# Editing an antibody against a molybdopterin synthase sulfur carrier subunit

The starting design was an antibody Fv modelled against the sulfur carrier subunit of molybdopterin synthase from Enterobacterales.

Target sequence: MVKVSLPRQFMSYTDLIGDFESQGTTIQSVLGELVDTYPFLKVQLYNNDRALRNFVNLFVNEQMEVNLSASIPSCSRIKIIVAVAGG

Starting design: VH: QVQLQESGPGLVAPSQSLSITCTVSGFSLTNYGVNWVRQPPGKGLEWLGMILSPGITYYNSALKSRLSISKDNSKSQVFLKMNSLHTDDTARYYCARSYDRLLEYWGQGTTLTVSS VL: DIVLTQSPASLSASVGETVTITCRASGNVSFLLAWYQQKQGKSPQLLVYYASRLADGVPSRFSGSGSGTQYSLKINSLQPDDFGSYYCQHVRYFPRTFGGGTKLEIK

In silico complex, binder last:
Amino acid sequence: MVKVSLPRQFMSYTDLIGDFESQGTTIQSVLGELVDTYPFLKVQLYNNDRALRNFVNLFVNEQMEVNLSASIPSCSRIKIIVAVAGG
Amino acid sequence: QVQLQESGPGLVAPSQSLSITCTVSGFSLTNYGVNWVRQPPGKGLEWLGMILSPGITYYNSALKSRLSISKDNSKSQVFLKMNSLHTDDTARYYCARSYDRLLEYWGQGTTLTVSS
Amino acid sequence: DIVLTQSPASLSASVGETVTITCRASGNVSFLLAWYQQKQGKSPQLLVYYASRLADGVPSRFSGSGSGTQYSLKINSLQPDDFGSYYCQHVRYFPRTFGGGTKLEIK
Repeated sequence: MVKVSLPRQFMSYTDLIGDFESQGTTIQSVLGELVDTYPFLKVQLYNNDRALRNFVNLFVNEQMEVNLSASIPSCSRIKIIVAVAGG
Repeated sequence: QVQLQESGPGLVAPSQSLSITCTVSGFSLTNYGVNWVRQPPGKGLEWLGMILSPGITYYNSALKSRLSISKDNSKSQVFLKMNSLHTDDTARYYCARSYDRLLEYWGQGTTLTVSS
Repeated sequence: DIVLTQSPASLSASVGETVTITCRASGNVSFLLAWYQQKQGKSPQLLVYYASRLADGVPSRFSGSGSGTQYSLKINSLQPDDFGSYYCQHVRYFPRTFGGGTKLEIK
């Protein structure tokens, strides 16, 4: 199972207590399962062009990833980070 | 110590509206979602809908036009409202807390009878 | 909406027997399937989640399995306390529908 750590801002759109677990084999398929389960996250993750919003960053096993089609191992962790201005 | 308790009118005439209250304790509605499930006499479980902690709602597709779920966080209460009641709406109504999409804590349920 | 079809609808069995209940989904639910037990006159109780993980306090004679659209609950060495109704539920999509139930009766 791939584990997805959601930022606090996204957790309020879910009834998750911790990580989201997925059997997807690419970043795109894992995020697809997340959005299938919690449709209100679609507009939080993606812009109208079906690309990640500019302030959404993904880290896979602590490495920043931009290629959503990349294959990922089944024990991977995806961390979703939302950039916050200021502070 | 997590508890949910349903309360409702018991008996309602057809075409009227239902309001059932789920009173919770041992957790905050700002942190957890609550589901509604009903069970007609001698029949199976039917998921009715839920409300997430920020107030986002999801409904059973067949009943969506007649259902409304809302809550009052300060009173620890979740409300199920259903319009245009039929005798087929006779059932035991449960509320249950979501924990990671799972229904681990259920109320004892309250019976609604829809009859003339 | 995902429709869950449970089989059999009812089952008679003796204490000590092993039984298997199935749940077939009309679409892929990706292991996001739970099993609930409801004893006569009681609220449902969670038995199994994520297809195969036992909830706290559930005896190891219960086991869940399956993937995709086909799921099973197995009860080894039936005990008197195991008789009642069993329901599957998926949580992959909204609405989070239940199966029609399986009533397990003592023979």

Numbering runs sequentially along each chain, without an antibody numbering scheme. Heavy-chain CDR-H2 lay against target Ser12 to Asp15, Pro39 and Phe40, while CDR-H3 reached Asp15, Ile17, Phe20 and Tyr38. Light-chain Arg53, Arg92 and Arg96 formed salt bridges with target Glu21, Asp36 and Asp15, respectively.

Nothing was measured in a laboratory: every structure and outcome here was computed. Each mutant was built on and compared with the best design so far, called the reference.

## 1. Heavy-chain R101H and light-chain S30A

This pair was predicted to be neutral, leaving the reference unchanged. In CDR-H3, Arg101 had rested against target Phe20 and Tyr38; histidine instead made a backbone hydrogen bond to target Asp15. Light-chain Ala30 sat closer against target Glu33 than serine had. Heavy-chain Asp100 gained contacts with target Leu16 and Gly18, but light-chain Arg96 lost its salt bridge, so gains and losses may have cancelled.

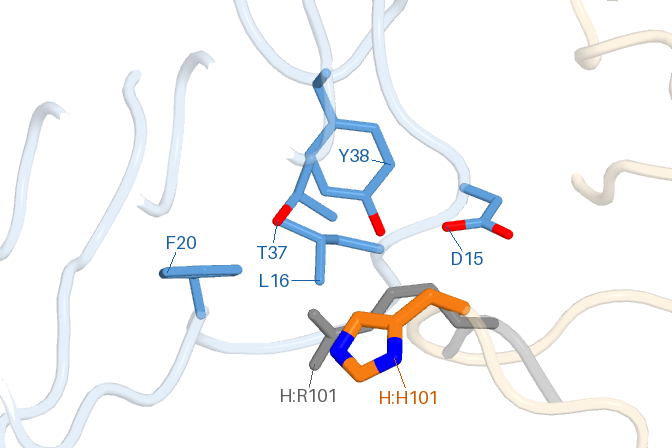
Heavy-chain R101H near target Asp15, Phe20 and Tyr38, with the old side chain gray, the new one orange and target residues blue. Only one of the repeated predictions is pictured each time, with dashes for its possible hydrogen bonds; the text goes by what most predictions agree on, which may be fewer bonds.

## 2. Light-chain V91N and Y93R

The mutant ranked about level with the reference and was not kept. Both edits lay in CDR-L3. Asn91, like valine, only grazed target Thr37. Arg93 retained tyrosine's packing on target Asp36 and added a salt bridge, perhaps worth little because light-chain Arg92 already paired with that carboxylate.

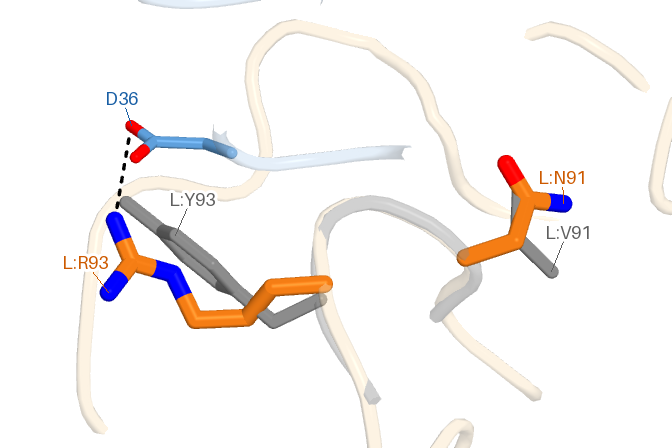
Light-chain Y93R and V91N with target Asp36.

## 3. Heavy-chain R101T and light-chain F94Y

Together these edits were predicted to be strongly deleterious. Thr101 traded packing on target Phe20 and Tyr38 for a backbone hydrogen bond to Asp15, while Tyr94 in CDR-L3 still lay on target Pro39. Histidine had made the same trade in the neutral first mutant, so the contacts did not explain the drop.

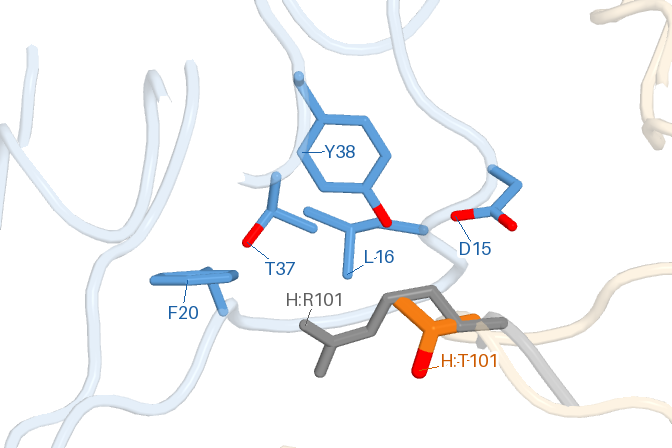
Heavy-chain R101T near target Asp15, Phe20 and Tyr38.

## 4. Heavy-chain M50K and P54L

With these CDR-H2 edits, the design ranked far lower. The pose shifted: Lys50 paired with target Asp36, whereas methionine had touched Asp15, and Leu54 met target Val35 instead of Ser12. Heavy-chain Leu52 and Ser98 also lost contacts with target Asp15. The new salt bridge apparently could not compensate for the disrupted arrangement.

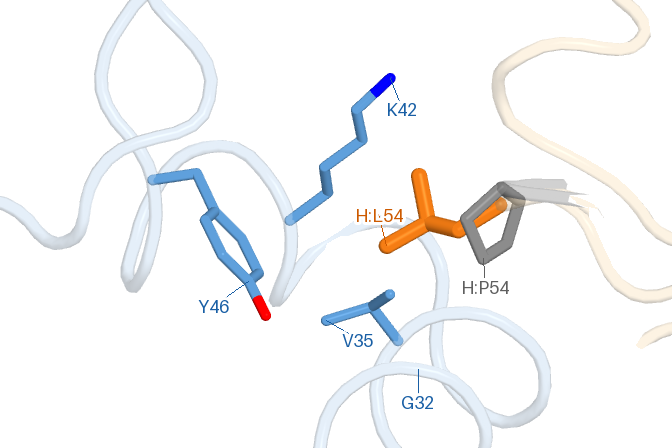
Heavy-chain P54L near target Val35, with the old binder laid onto the new pose.

## 5. Heavy-chain P54W and light-chain R53K

This mutant ranked much worse, and its placement was too uncertain to read contacts. Pro54 had touched target Ser12, and Arg53 in CDR-L2 had paired with target Glu21. Lysine preserves the charge, making tryptophan's bulk the more plausible, though unproven, cause.

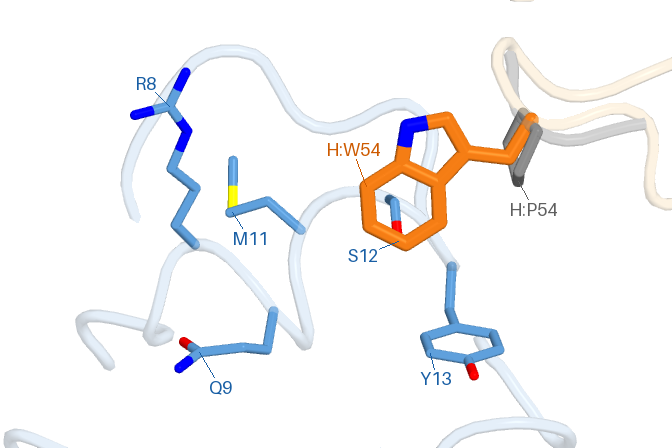
Heavy-chain P54W near target Ser12 and Tyr13, with the mutant laid onto the earlier design's pose.

## 6. Heavy-chain S98R and R101Q

The predicted effect was strongly deleterious. In CDR-H3, Arg98 replaced serine's hydrogen bond to target Asp15 with a salt bridge, while light-chain Arg96 lost its own, suggesting competition for one carboxylate. Gln101 touched target Leu16 and hydrogen-bonded to Tyr38 but gave up Phe20.

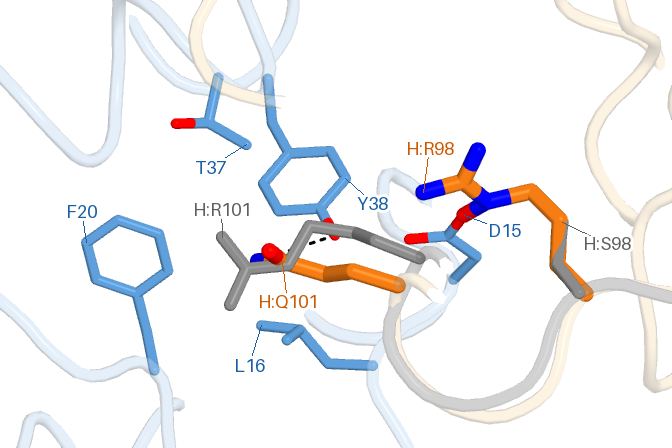
Heavy-chain R101Q and S98R near target Asp15, Leu16, Phe20 and Tyr38.

## 7. Heavy-chain R101H and light-chain R92V

The combination ranked far below the reference and yielded no reliable pose. Because R101H had been tolerated in the first mutant, suspicion fell on R92V. Valine cannot reproduce Arg92's salt bridge to target Asp36.

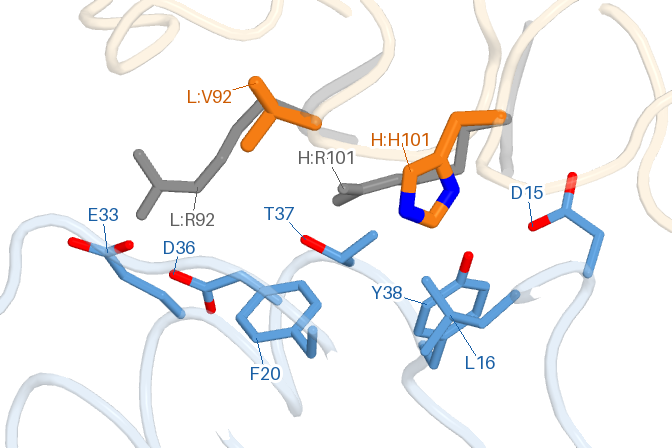
Heavy-chain R101H and light-chain R92V near target Phe20, Asp36, Thr37 and Tyr38, with the mutant laid onto the earlier design's pose.

## 8. Heavy-chain G33A and light-chain V91T

These edits were predicted to be beneficial, and the mutant became the reference. Ala33 in CDR-H1 brushed target Asp15, where glycine had made no consistent contact. Thr91 remained at the fringe of target Thr37, and light-chain Tyr50 gained packing on target Glu21. Alanine may have steadied its loop, but such small contact changes explained little.

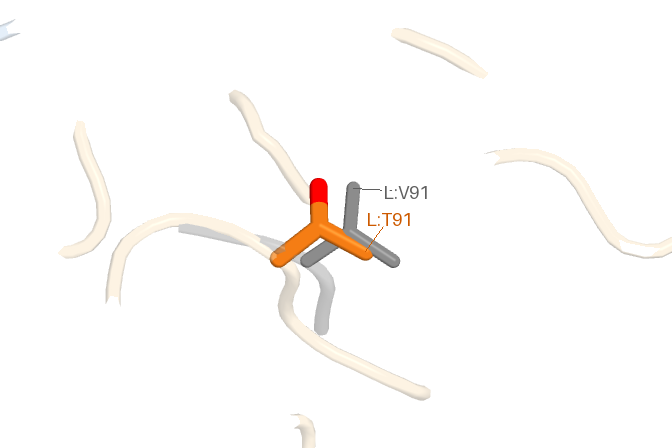
Light-chain V91T, with no target residue close enough to be drawn.

## 9. Heavy-chain P54N and light-chain L32H

The mutant ranked higher and was carried forward. Asn54 kept proline's contact with target Ser12 and added a hydrogen bond to its backbone. In CDR-L1, His32 retained leucine's packing on target Glu33, hydrogen-bonded to it and also reached Phe20. Heavy-chain Arg101 gained target Thr37. Both edits supplied hydrogen-bond donors beside target oxygens, a plausible benefit, although their contributions could not be separated.

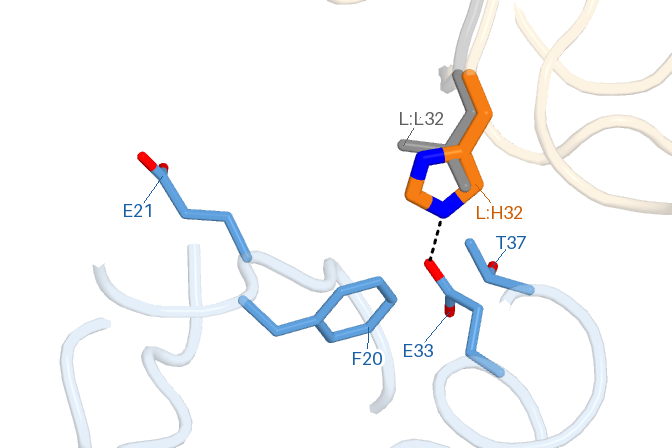
Light-chain L32H near target Phe20 and Glu33.

## 10. Heavy-chain I56Y and light-chain R92P

This pair ranked worse than the new reference. Tyr56 in CDR-H2 covered target Tyr13 and Phe40 as isoleucine had. Pro92 lost the salt bridge to target Asp36 and the backbone-to-backbone hydrogen bond with Thr37, though another bond to Thr37 survived. Proline lacks both a charge and a backbone NH, making it the likelier cause. Light-chain His32 also slipped off target Phe20.

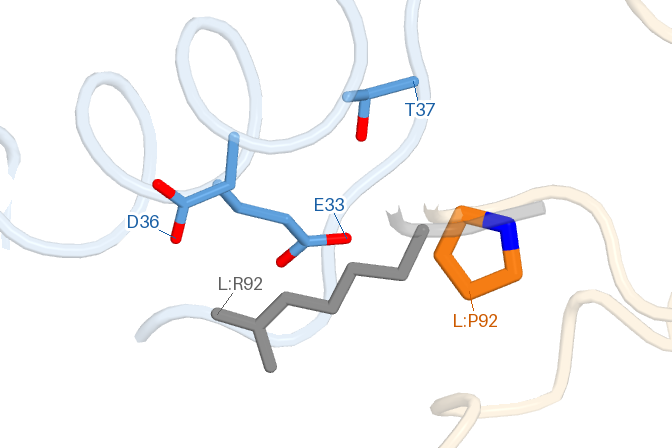
Light-chain R92P near target Asp36 and Thr37.

## 11. Heavy-chain N31Q and L52S

The edits were predicted to be deleterious. Gln31 in CDR-H1 barely reached target Ile17, like asparagine before it. Ser52 in CDR-H2 exchanged leucine's packing on target Tyr13 and Thr14 for a hydrogen bond to the Ser12 backbone, and heavy-chain Tyr58 left target Pro39. Further hydrogen bonds appeared nearby, but seemingly did not make up for the lost nonpolar contact.

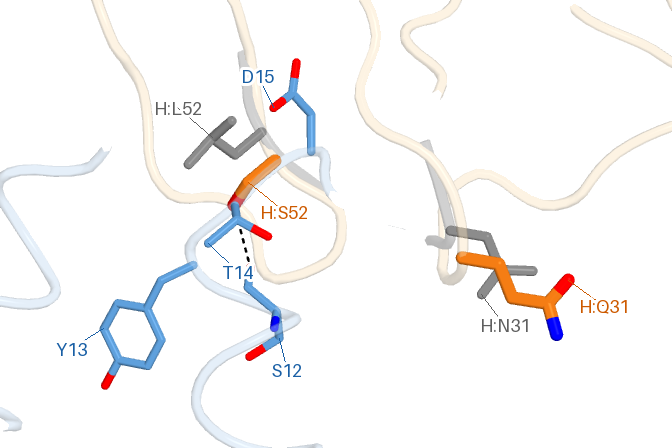
Heavy-chain L52S and N31Q with target Ser12, Tyr13 and Thr14.

## 12. Heavy-chain N54P and R101G

This mutant ranked lower. Restoring proline removed the hydrogen bond to target Ser12. Gly101 made a backbone hydrogen bond to target Asp15 but had no side chain to cover Phe20, Thr37 and Tyr38. Either loss could have mattered.

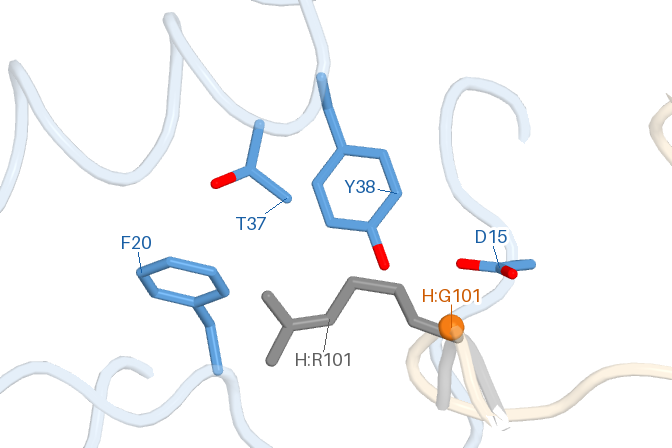
Heavy-chain R101G near target Asp15, Phe20, Thr37 and Tyr38.

## 13. Heavy-chain Y58F and S98R

A deleterious effect was predicted. Phe58 in CDR-H2 kept tyrosine's contact with target Pro39 and added Phe40. Arg98 scarcely touched target Asp15, losing serine's hydrogen bond. Both mutants carrying S98R had fallen, suggesting that a long side chain fitted poorly here, although neither tested it alone.

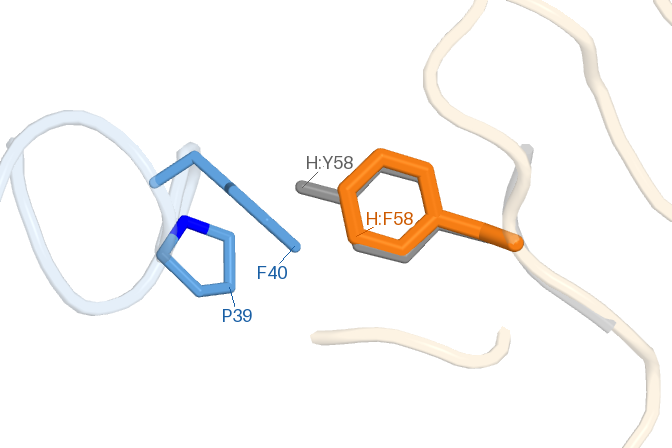
Heavy-chain Y58F with target Pro39 and Phe40.

## 14. Light-chain R53F and R92N

The design ranked worse with these edits. Phe53 made no lasting target contact, and Asn92 kept only a backbone hydrogen bond to target Thr37. The salt bridges to target Glu21 and Asp36 both disappeared, probably costing charge complementarity with this acidic surface.

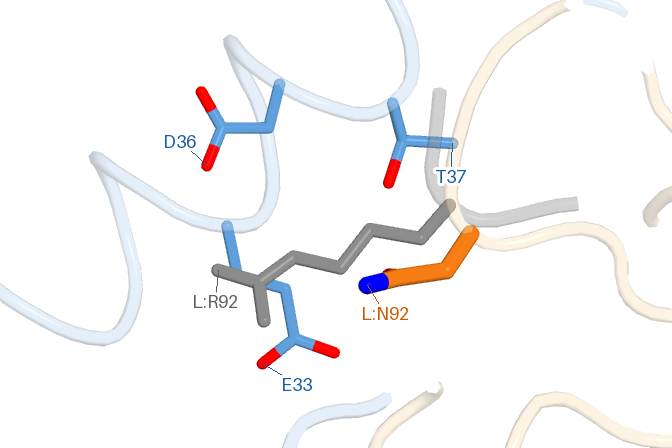
Light-chain R92N near target Asp36 and Thr37.

## 15. Heavy-chain N54Y and Y99D

This mutant ranked far lower, with no dependable pose. Asn54 had hydrogen-bonded to target Ser12, and Tyr99 in CDR-H3 had lain against target Ile17. Tyrosine may have crowded the first site, while aspartate would bring negative charge to a nonpolar contact on an already acidic face.

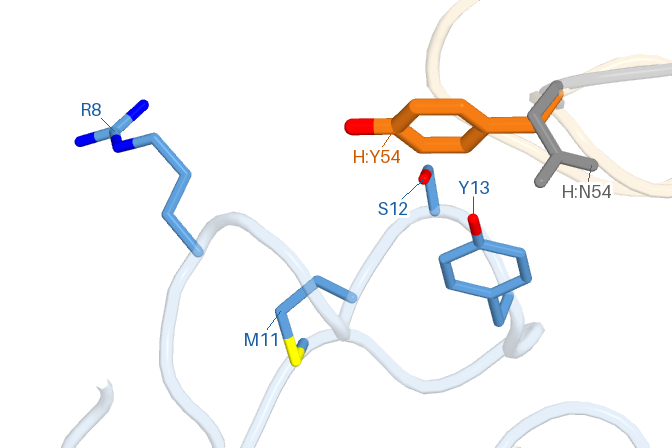
Heavy-chain N54Y near target Ser12 and Tyr13, with the mutant laid onto the earlier design's pose.

## 16. Heavy-chain E104L and light-chain F31V

The pair was predicted to be beneficial and was kept. In CDR-L1, Val31 preserved phenylalanine's contact with target Gln23 and added Met1. Position 104 in CDR-H3 made no consistent target contact before or after. Removing its negative charge might have helped indirectly, but neither edit was tested alone.

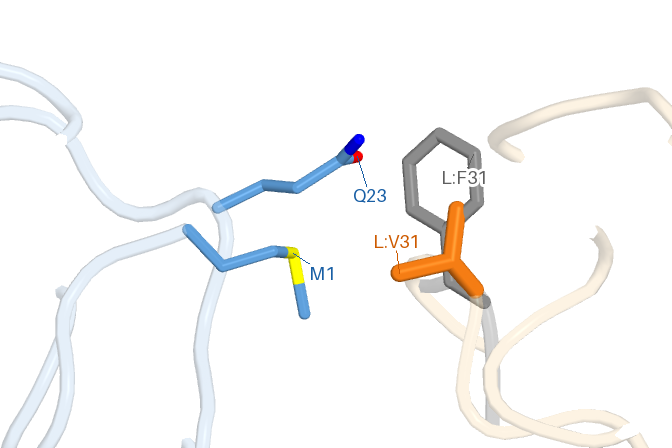
Light-chain F31V with target Met1 and Gln23.

## The final design and what the target wants

The last mutant was the best overall, ranking far above the start with a confidently predicted interface. It carried heavy-chain G33A, P54N and E104L, and light-chain F31V, L32H and V91T.

Final design: VH: QVQLQESGPGLVAPSQSLSITCTVSGFSLTNYAVNWVRQPPGKGLEWLGMILSNGITYYNSALKSRLSISKDNSKSQVFLKMNSLHTDDTARYYCARSYDRLLLYWGQGTTLTVSS VL: DIVLTQSPASLSASVGETVTITCRASGNVSVHLAWYQQKQGKSPQLLVYYASRLADGVPSRFSGSGSGTQYSLKINSLQPDDFGSYYCQHTRYFPRTFGGGTKLEIK

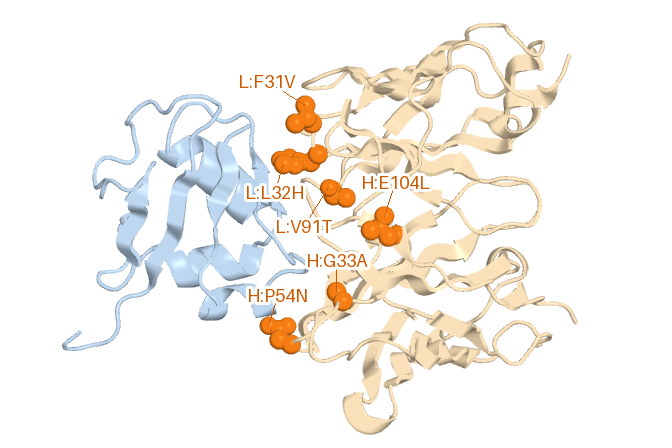
The final complex, with the target pale blue, the binder pale orange and side chains that differ from the start as orange spheres.

Since every mutant paired two edits, preferences at single positions remain inferences. The predictions favored meeting each of the target's acidic residues with a well-placed partner: light-chain Arg92 for Asp36, Arg53 for Glu21 and His32 for Glu33, with light-chain Arg96 and the small heavy-chain Ser98 sharing Asp15. A compact hydrogen-bond donor at heavy-chain 54 suited the target's Ser12 backbone.

The favored designs also kept nonpolar cover: heavy-chain Leu52, Ile56 and Tyr58 over target Tyr13, Pro39 and Phe40, Tyr99 on Ile17, and the long Arg101 side chain across Phe20 and Tyr38.

The predictions argued against bulky residues at heavy-chain 54 or 98, uncharged replacements for light-chain Arg92, and giving up packing at heavy-chain 52. No mutant that introduced a new salt bridge ranked higher, so extra positive charge appeared less useful than preserving the existing pairs.